Student: One isoleucine stands out at this site: the antibody hydrogen-bonds to its backbone and also rests a tyrosine against it. It belongs to the target, a TonB C-terminal domain-containing protein from an Acidobacteriota bacterium.

The target sequence is: MSNPFFSKPLRFFALAACVVGLSLLSHADDAVRKVKVRVSPQYPELARKMNISGSVKLELLITANGQVKNVKTLGGHPLLIDAAQSAVKQWKYESGQEGIEIVEIRFSNGN

The starting antibody Fv is: VH: QVQLQQSGADLVRPGASVKLSCTASGFTFRLYKMHWVKQRPEQGLEWIGRIKPGNGNTKYAPKFQDKATLTADTSSNTAYLQLSSLTSEDTAVYYCGRITSLGSWGQGTTLTVSS VL: DIVMTQSQKLMSTSVGDRVSITCKASQIIDERLAWYQQKPGQSPKPLIYLASSRHTGVPDRFTGSGSGTDFTLTINNVQSDDLADYFCLQSKSYPLTFGAGTKLELK

Predicted starting complex, target first:
């Protein structure tokens, strides 16, 4: 079954639609991948009681469909890290290429 | 500790091509965009382009579209900037870096194009 | 292309002063602005990302502010070590573009 002319227009049209879709996503991407759904961290009760504040810096591995696949802590107070990680695991990014994003999660003044 | 070690200074003739290198350590190279920047005293900092080492995808500033070629080798953690058809306008310091994230810059490579 | 304008090319100051360096984008870039410090013979050093977030190791006397098109780097209690060139960079749209720089020098 090697009749490329019969199926070429439909396959090319479908391929063109896929290519146009991929081109639009790639062309529309900015230099920093956009967060679509952002979840705020819960201030840990012990950190509040001890007046612990500061920021947690996280390295996120974001999948092509925008899921946070992996979270690596770059720095932050031990009492704040888990809350920051739990929040960013619920984030959703716009679709794009798999890659790394760096975020800073700030905790100030006891909440 | 993130480090970006760039190749040494180079002196080349007009019309030649040159390939500058940037070797990364201390991070997962294939996952971070690598940017290249040109600096001349009178022209400031000019973004050349960036490459995604994991799949070779590139973006270039229009001014550099026909001048620069970005490549990367994930087996050696090295990004490359090739400059073609060199002229005196290509005399500059060239930096590599992860400049749009919590980033580091390489130390710079001085390129001199002279007859 | 988005043009980044630093209207102050040169600023003279004294140790202990507060200085503000401005950067204006020709289009809305939201908070996608970074500030860099560069001293002679050195590579640029990151100071601020996302308009207002300090990079690791940057003293808290450096603050960034603004969004949209108008951005400011403020240096409180200027130290002699702060004498350098300062550049903004927009990262909203390709091509990425830098401001022309502001040199900070002692009176």
């Amino acid at each position: 079954m090697s009749n490329p002319f019969f199926s070429k227009p439909l396959r090319f049209f479908a391929l063109a639609a896929c290519v146009v879709g991929l081109s639009l996503l790639s062309h529309a991407d900015d230099a920093v991948r956009k967060v679509k759904v952002r979840v705020s961290p819960q201030y840990p009760e012990l950190a509040r009681k001890m007046n612990i504040s500061g920021s947690v810096k996280l390295e996120l591995l974001i999948t092509a469909n925008g899921q946070v696949k992996n979270v690596k802590t770059l720095g932050g107070h031990p009492l704040l890290i888990d809350a920051a990680q739990s929040a960013v695991k619920q984030w959703k990014y716009e679709s794009g290429q798999e890659g790394i994003e760096i975020v800073e999660i700030r905790f100030s003044n006891g909440n | 500790q993130v480090q970006l070690q760039q190749s040494g200074a180079d002196l080349v003739r007009p019309g030649a091509s040159v390939k500058l290198s940037c070797t990364a350590s201390g991070f997962t190279f294939r996952l971070y965009k690598m940017h290249w920047v040109k600096q001349r005293p009178e022209q400031g900092l000019e973004w050349i382009g960036r490459i995604k080492p994991g799949n070779g995808n590139t973006k270039y500033a229009p001014k550099f579209q026909d001048k620069a070629t970005l490549t990367a080798d994930t087996s050696s953690n090295t990004a490359y900037l090739q400059l073609s058809s060199l002229t005196s306008e290509d005399t500059a310091v060239y930096y590599c870096g992860r400049i749009t994230s919590l980033g580091s810059w390489g130390q710079g490579t001085t390129l001199t194009v002279s007859s | 292309d988005i043009v980044m304008t630093q209207s102050q090319k040169l600023m003279s100051t004294s140790v202990g002063d507060r200085v503000s360096i401005t950067c204006k984008a020709s289009q809305i870039i939201d908070e996608r602005l970074a500030w860099y410090q560069q001293k002679p013979g050195q590579s640029p050093k990151p100071l601020i990302y996302l308009a207002s977030s300090r990079h690791t190791g940057v003293p808290d006397r450096f603050t960034g502010s603004g969004s949209g098109t108008d951005f400011t780097l403020t240096i409180n209690n200027v130290q002699s070590d702060d004498l350098a060139d300062y550049f903004c960079l927009q990262s909203k749209s390709y091509p990425l573009t830098f401001g022309a720089g502001t040199k900070l020098e002692l009176k």

Tutor: That is target I100, with numbering running sequentially along each chain rather than by an antibody scheme. Heavy-chain L31 makes the backbone bond, and heavy-chain Y32 supplies the ring. The light chain meets target A31 and V32. All structures and outcomes here are computed, not measured.

Student: I'm deciding whether to order heavy-chain L31V. Is it predicted to bind better or worse than the start, our first baseline?

Tutor: Worse; predicted binding drops. Besides its backbone bond, the leucine lies against target L61. Valine is shorter and branches closer to the backbone, but the mutant cannot be placed reliably, so the contacts leave the cause open.

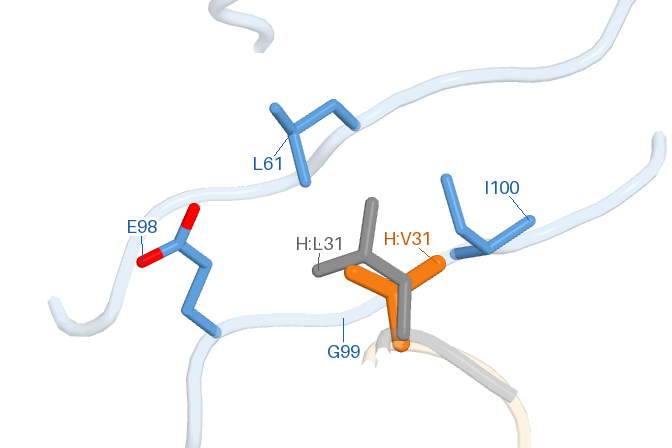
Heavy-chain L31V is laid onto the earlier pose, with the old side chain gray, the new one orange, and target L61, E98, G99 and I100 blue. Here and below, any dashes link polar atoms that lie close in one sampled model; the description keeps to bonds found in a majority of the models.

Student: Judge light-chain S91G: does predicted binding drop?

Tutor: No, it climbs. Serine and glycine both only graze target A31 and V32, but backbone hydrogen bonds appear nearby, from light-chain K92 to target A31 and from light-chain Y94 to target D29. Glycine's flexibility may let CDR-L3 settle alongside the target backbone. This mutant becomes the baseline.

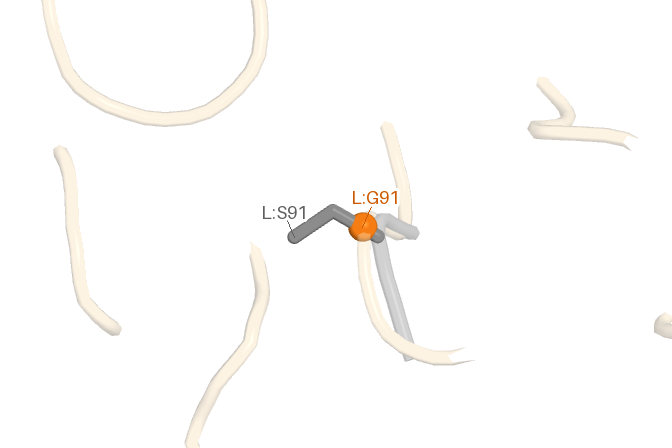
Light-chain S91G is shown with the old binder laid onto the new pose.

Student: Is light-chain Y94L expected to be a stronger binder?

Tutor: No, it is predicted to be far weaker. The tyrosine spreads across target D29, D30 and A31, whereas the leucine mutant finds no dependable pose. In this baseline, the broad ring may help hold the loop in place.

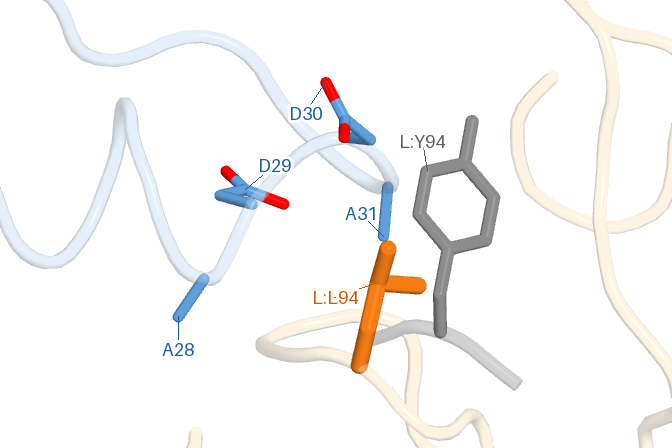
Light-chain Y94L is shown beside target A28, D29, D30 and A31.

Student: Explain what heavy-chain Y32F does to modelled binding.

Tutor: It impairs it. Phenylalanine still rests on target I100, but loses both the hydrogen bond and the packing with target E59. Since only the hydroxyl is removed, that group's bond to the glutamate probably matters.

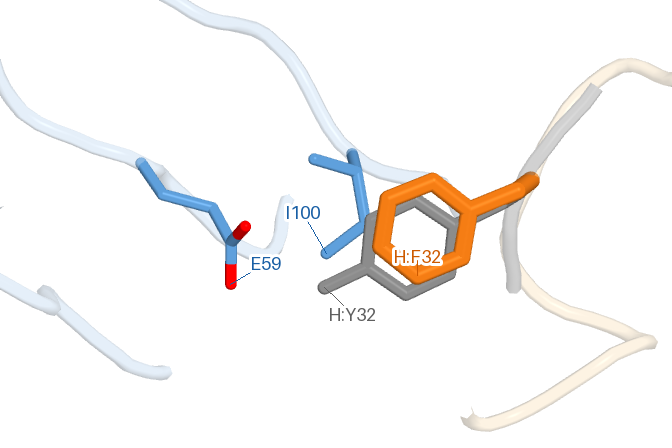
Heavy-chain Y32F is shown with target E59 and I100.

Student: Does heavy-chain K33L + light-chain L50N + light-chain S52Y impair predicted binding?

Tutor: Yes, severely. In the baseline, heavy-chain K33 hydrogen-bonds to the backbone of target A31, light-chain L50 sits on target I102, and light-chain S52 skims target E104. The mutant has no trustworthy pose. Losing a hydrogen-bond donor, losing a hydrophobic contact or adding bulk could each hurt, and they cannot be separated here.

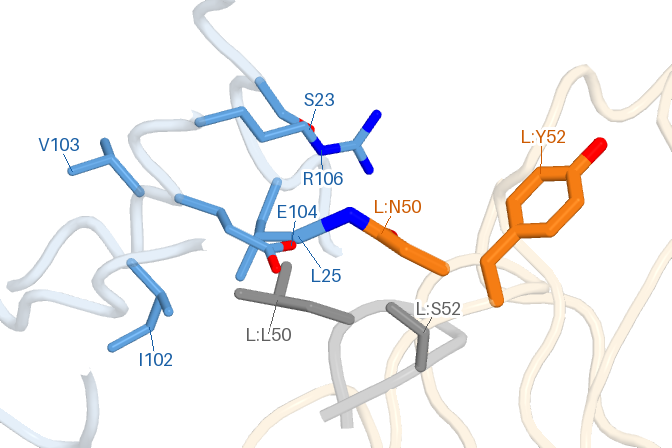
Light-chain L50N+S52Y is shown near target residues including I102, V103, E104 and R106.

Student: Where does heavy-chain L31V stand relative to the baseline, now that light-chain G91 is present?

Tutor: Far behind in predicted binding. The leucine here touches target L61 and E98 and keeps its backbone bond to target I100. With valine, the complex again cannot be modelled with confidence. This baseline may depend on leucine's longer reach.

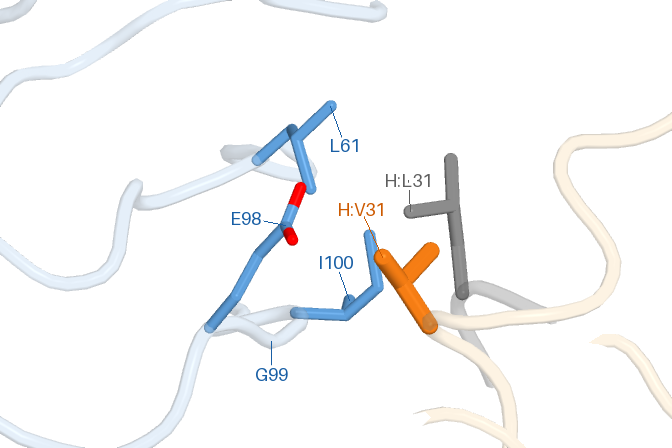
Heavy-chain L31V is shown among target L61, E98, G99 and I100.

Student: Suppose I order heavy-chain Y32R+N55I+L102T. Should I expect better or worse binding?

Tutor: Much worse, by the prediction, and no reliable pose emerges. The edits remove the tyrosine that engages target E59 and I100, the asparagine bonded to target Q97, and the leucine lying on target I102. Arginine could in principle pair with the glutamate, but nothing shows that it does. No single edit can take the blame.

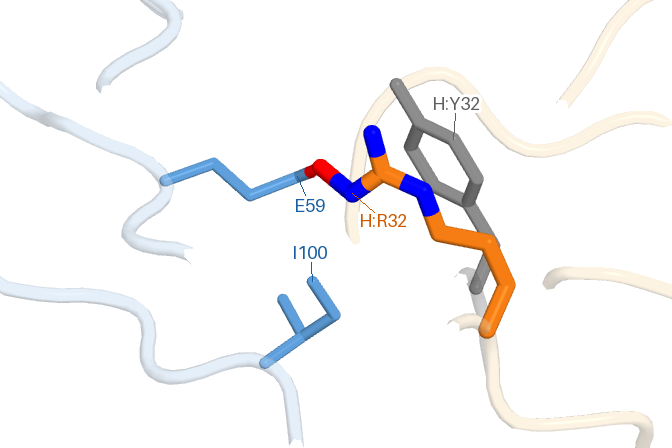
Heavy-chain Y32R is shown beside target E59 and I100.

Student: Judge light-chain Y94N: does computed binding drop?

Tutor: Yes, it drops sharply. Asparagine hardly reaches target D29, D30 and A31, which the tyrosine covers. The pose shifts, and hydrogen bonds are lost from light-chain R32 to the target I102 backbone and from light-chain S53 to target K57. A small polar side chain seems to offer too little surface here.

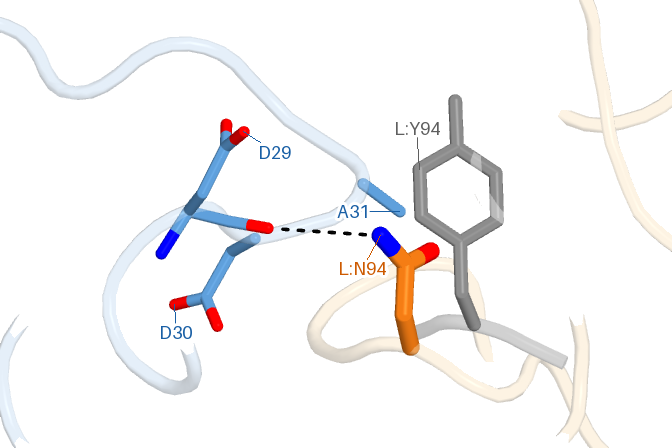
Light-chain Y94N is shown with target D29, D30 and A31.

Student: Is heavy-chain L31M predicted to be a stronger binder?

Tutor: No, it comes out weaker. Methionine keeps contact with target L61, but not the contact with target E98 or the backbone bond to target I100. Heavy-chain N55 stops packing against target Q97, and light-chain R32 and S53 lose their hydrogen bonds. Being hydrophobic is apparently not enough; the side chain may also need to suit the backbone pairing.

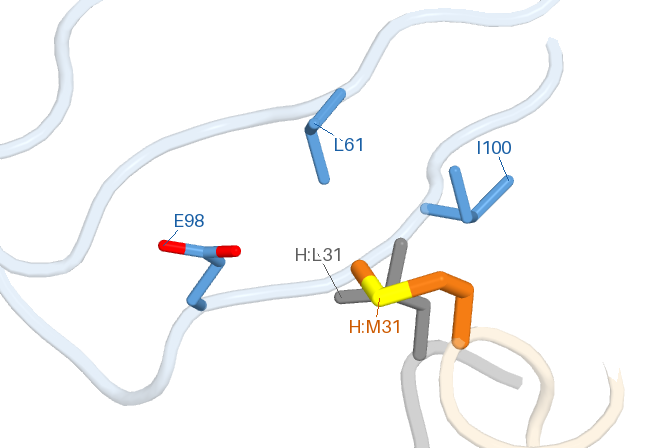
Heavy-chain L31M is shown near target L61, E98 and I100.

Student: Explain what light-chain R32W does.

Tutor: It greatly impairs predicted binding. Arginine lies against target V32 and bonds to the backbone of target I102. Tryptophan instead touches target H27 and I102 and hydrogen-bonds to target E104, in a shifted pose. The salt bridge from heavy-chain K59 to target D29 goes, as do the hydrogen bonds of light-chain S53 and K92. The bulky ring seems to gain its contacts at the expense of the wider interface.

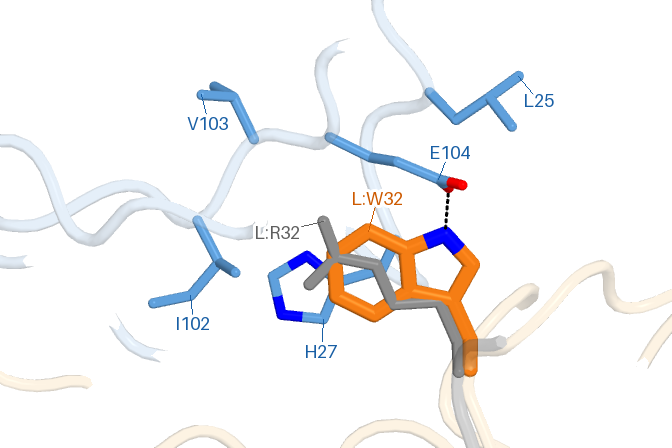
Light-chain R32W is shown with the old binder laid onto the new pose, near target L25, H27, I102, V103 and E104.

Student: Does heavy-chain K52Y + light-chain E31H + light-chain S93M impair predicted binding?

Tutor: No, it improves it. Light-chain M93 settles against target D29 and D30, which serine only brushes. Heavy-chain Y52 rests on target Q97 as the lysine does, although heavy-chain N55 loses its packing there. Light-chain E31 grazes target R106, while the histidine has no consistent partner. The methionine's extra surface is a plausible contributor, but credit belongs to the set, and all three edits enter the baseline.

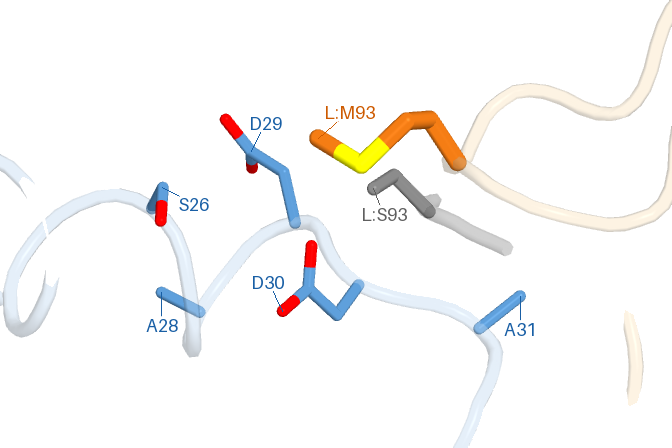
Light-chain S93M is shown with target S26, A28, D29, D30 and A31.

Student: Where does light-chain S53D stand relative to that baseline?

Tutor: Behind it in predicted binding. Serine makes only glancing contact with target K57 in this baseline, while aspartate packs against it and forms a salt bridge. The contacts therefore don't explain the loss. Stripping water from the charges may cost more than their pairing returns.

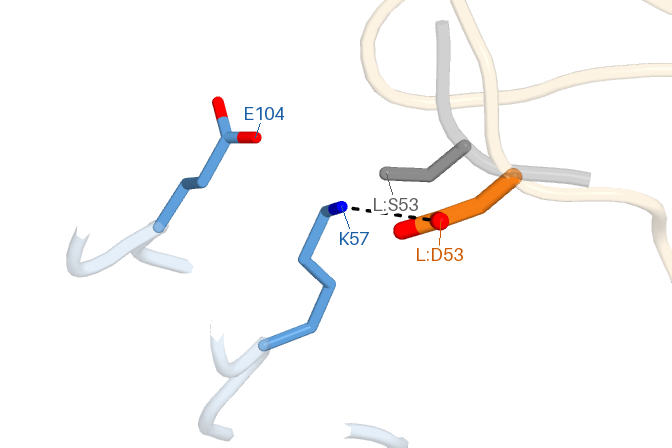
Light-chain S53D is shown beside target K57 and E104.

Student: I'm considering ordering heavy-chain L31V on the present baseline. Is predicted binding better or worse?

Tutor: Better; it improves. Valine keeps the contact with target L61 and the backbone bond to target I100, and trades leucine's contact with target E98 for packing against I100, a hydrophobic partner. The same edit loses on both earlier baselines, so its benefit appears to depend on the three edits just adopted, though the contacts don't reveal how. The valine is carried forward.

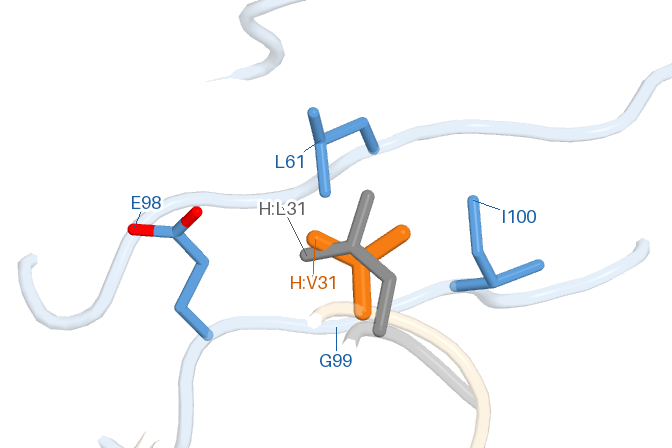
Heavy-chain L31V is shown with target L61, E98, G99 and I100.

Student: Judge heavy-chain Y32N + heavy-chain K59P + light-chain S53R: does modelled binding drop?

Tutor: Yes, steeply, and the mutant has no convincing placement. It gives up the tyrosine on target E59 and I100, the lysine paired with target D29, and the serine that now hydrogen-bonds to target K57. Proline might also distort the backbone, and arginine might repel target K57, but their shares are unknown.

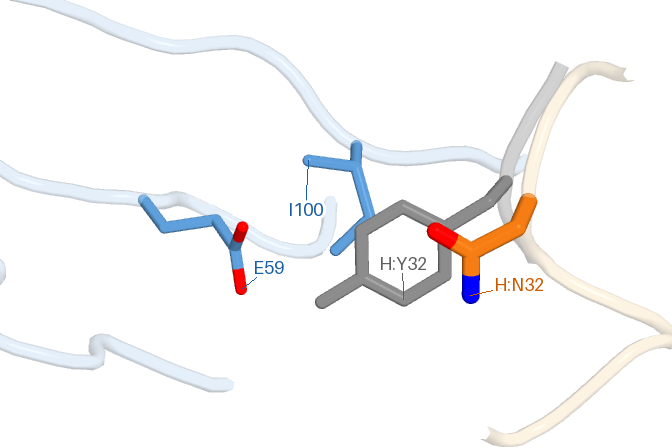
Heavy-chain Y32N is laid onto the earlier pose beside target E59 and I100.

Student: Is light-chain Y94L expected to be a stronger binder on this baseline?

Tutor: No, it is predicted to bind about as well. Leucine keeps the backbone bond to target D29 and the packing against target D29 and A31, though not D30. Light-chain M93 gains contact with target A28. That neighbouring methionine may cushion an edit that is so costly earlier, but other positions have changed too. The baseline keeps tyrosine.

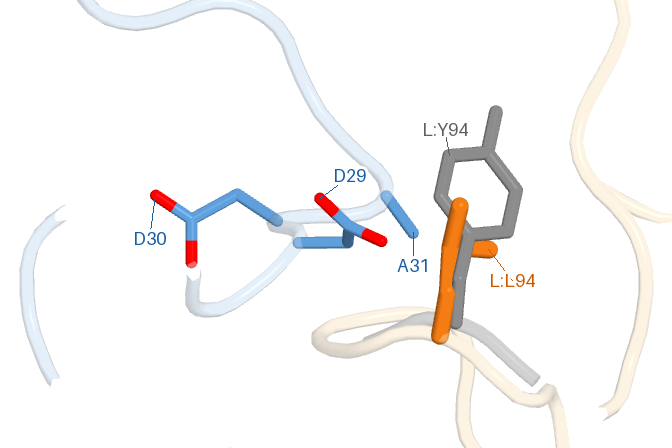
Light-chain Y94L is shown near target D29, D30 and A31.

Student: Explain what heavy-chain V31L + light-chain H31E + light-chain G91S does.

Tutor: It impairs predicted binding. All three restore starting residues. The leucine packs against target E98 instead of I100, the glutamate brings a like charge close to target E104, which histidine only skims, and the serine, like glycine, scarcely meets target A31 and V32. New contacts from light-chain L50 and S52 to target K57 don't compensate. Repulsion and lost hydrophobic packing are both plausible causes, but neither is isolated.

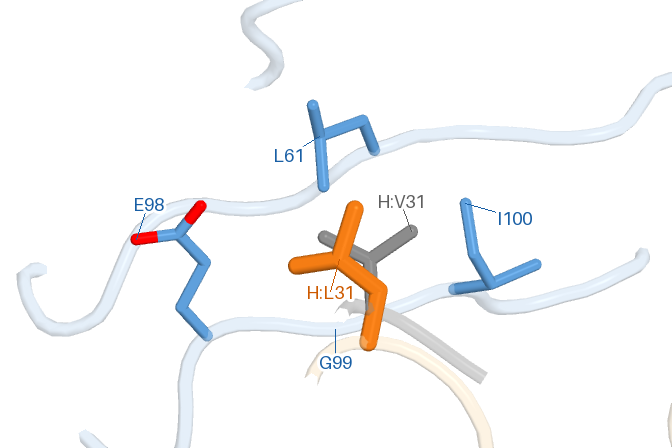
Heavy-chain V31L is shown among target L61, E98, G99 and I100.

Student: Does light-chain S53P impair predicted binding?

Tutor: Yes, it does. Proline touches target K57 but cannot make serine's hydrogen bond to it, and heavy-chain N55 loses its bond to target Q97. Taken with the aspartate mutant, this suggests that a small, neutral, polar side chain suits the position.

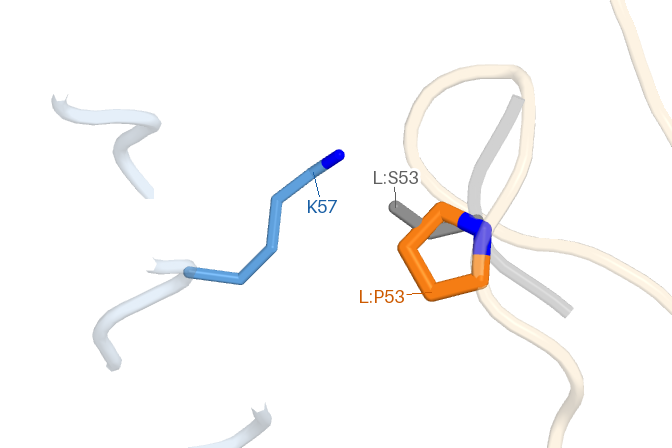
Light-chain S53P is shown beside target K57.

Student: Which design comes out best overall?

Tutor: The one carrying heavy-chain L31V+K52Y and light-chain E31H+S91G+S93M. It is predicted to bind far better than the start, with moderate confidence in its modelled interface.

Its sequence is: VH: QVQLQQSGADLVRPGASVKLSCTASGFTFRVYKMHWVKQRPEQGLEWIGRIYPGNGNTKYAPKFQDKATLTADTSSNTAYLQLSSLTSEDTAVYYCGRITSLGSWGQGTTLTVSS VL: DIVMTQSQKLMSTSVGDRVSITCKASQIIDHRLAWYQQKPGQSPKPLIYLASSRHTGVPDRFTGSGSGTDFTLTINNVQSDDLADYFCLQGKMYPLTFGAGTKLELK

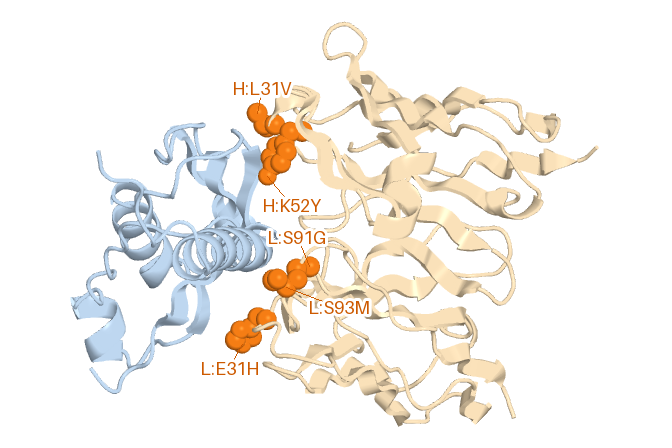
The whole final complex is shown with the target pale blue, the binder pale orange, and side chains that differ from the start as orange spheres.

Student: So what does this target want from a binder?

Tutor: The predictions favor backbone hydrogen bonds in two regions, supported by side-chain packing. Along the target strand containing I100 and I102, they favor a branched hydrophobic residue at heavy-chain 31, valine in the final context and leucine in the earlier ones. They also favor tyrosine at heavy-chain 32, with its hydroxyl on target E59, and arginine at light-chain 32, reaching the backbone of target I102.

Along target D29 to A31, they favor glycine at light-chain 91 and a large side chain at light-chain 94, where tyrosine is the safer choice and leucine matches it only in the final context. Light-chain M93 and H31, with heavy-chain Y52 on target Q97, are supported only as a group. Beside target K57, serine is preferred at light-chain 53.

The predictions argue against removing the heavy-chain Y32 hydroxyl, and against methionine at heavy-chain 31, tryptophan at light-chain 32, asparagine at light-chain 94, and aspartate or proline at light-chain 53. They favor keeping the existing hydrogen bonds over adding a contact that shifts the pose, and judging each edit in the sequence that will carry it.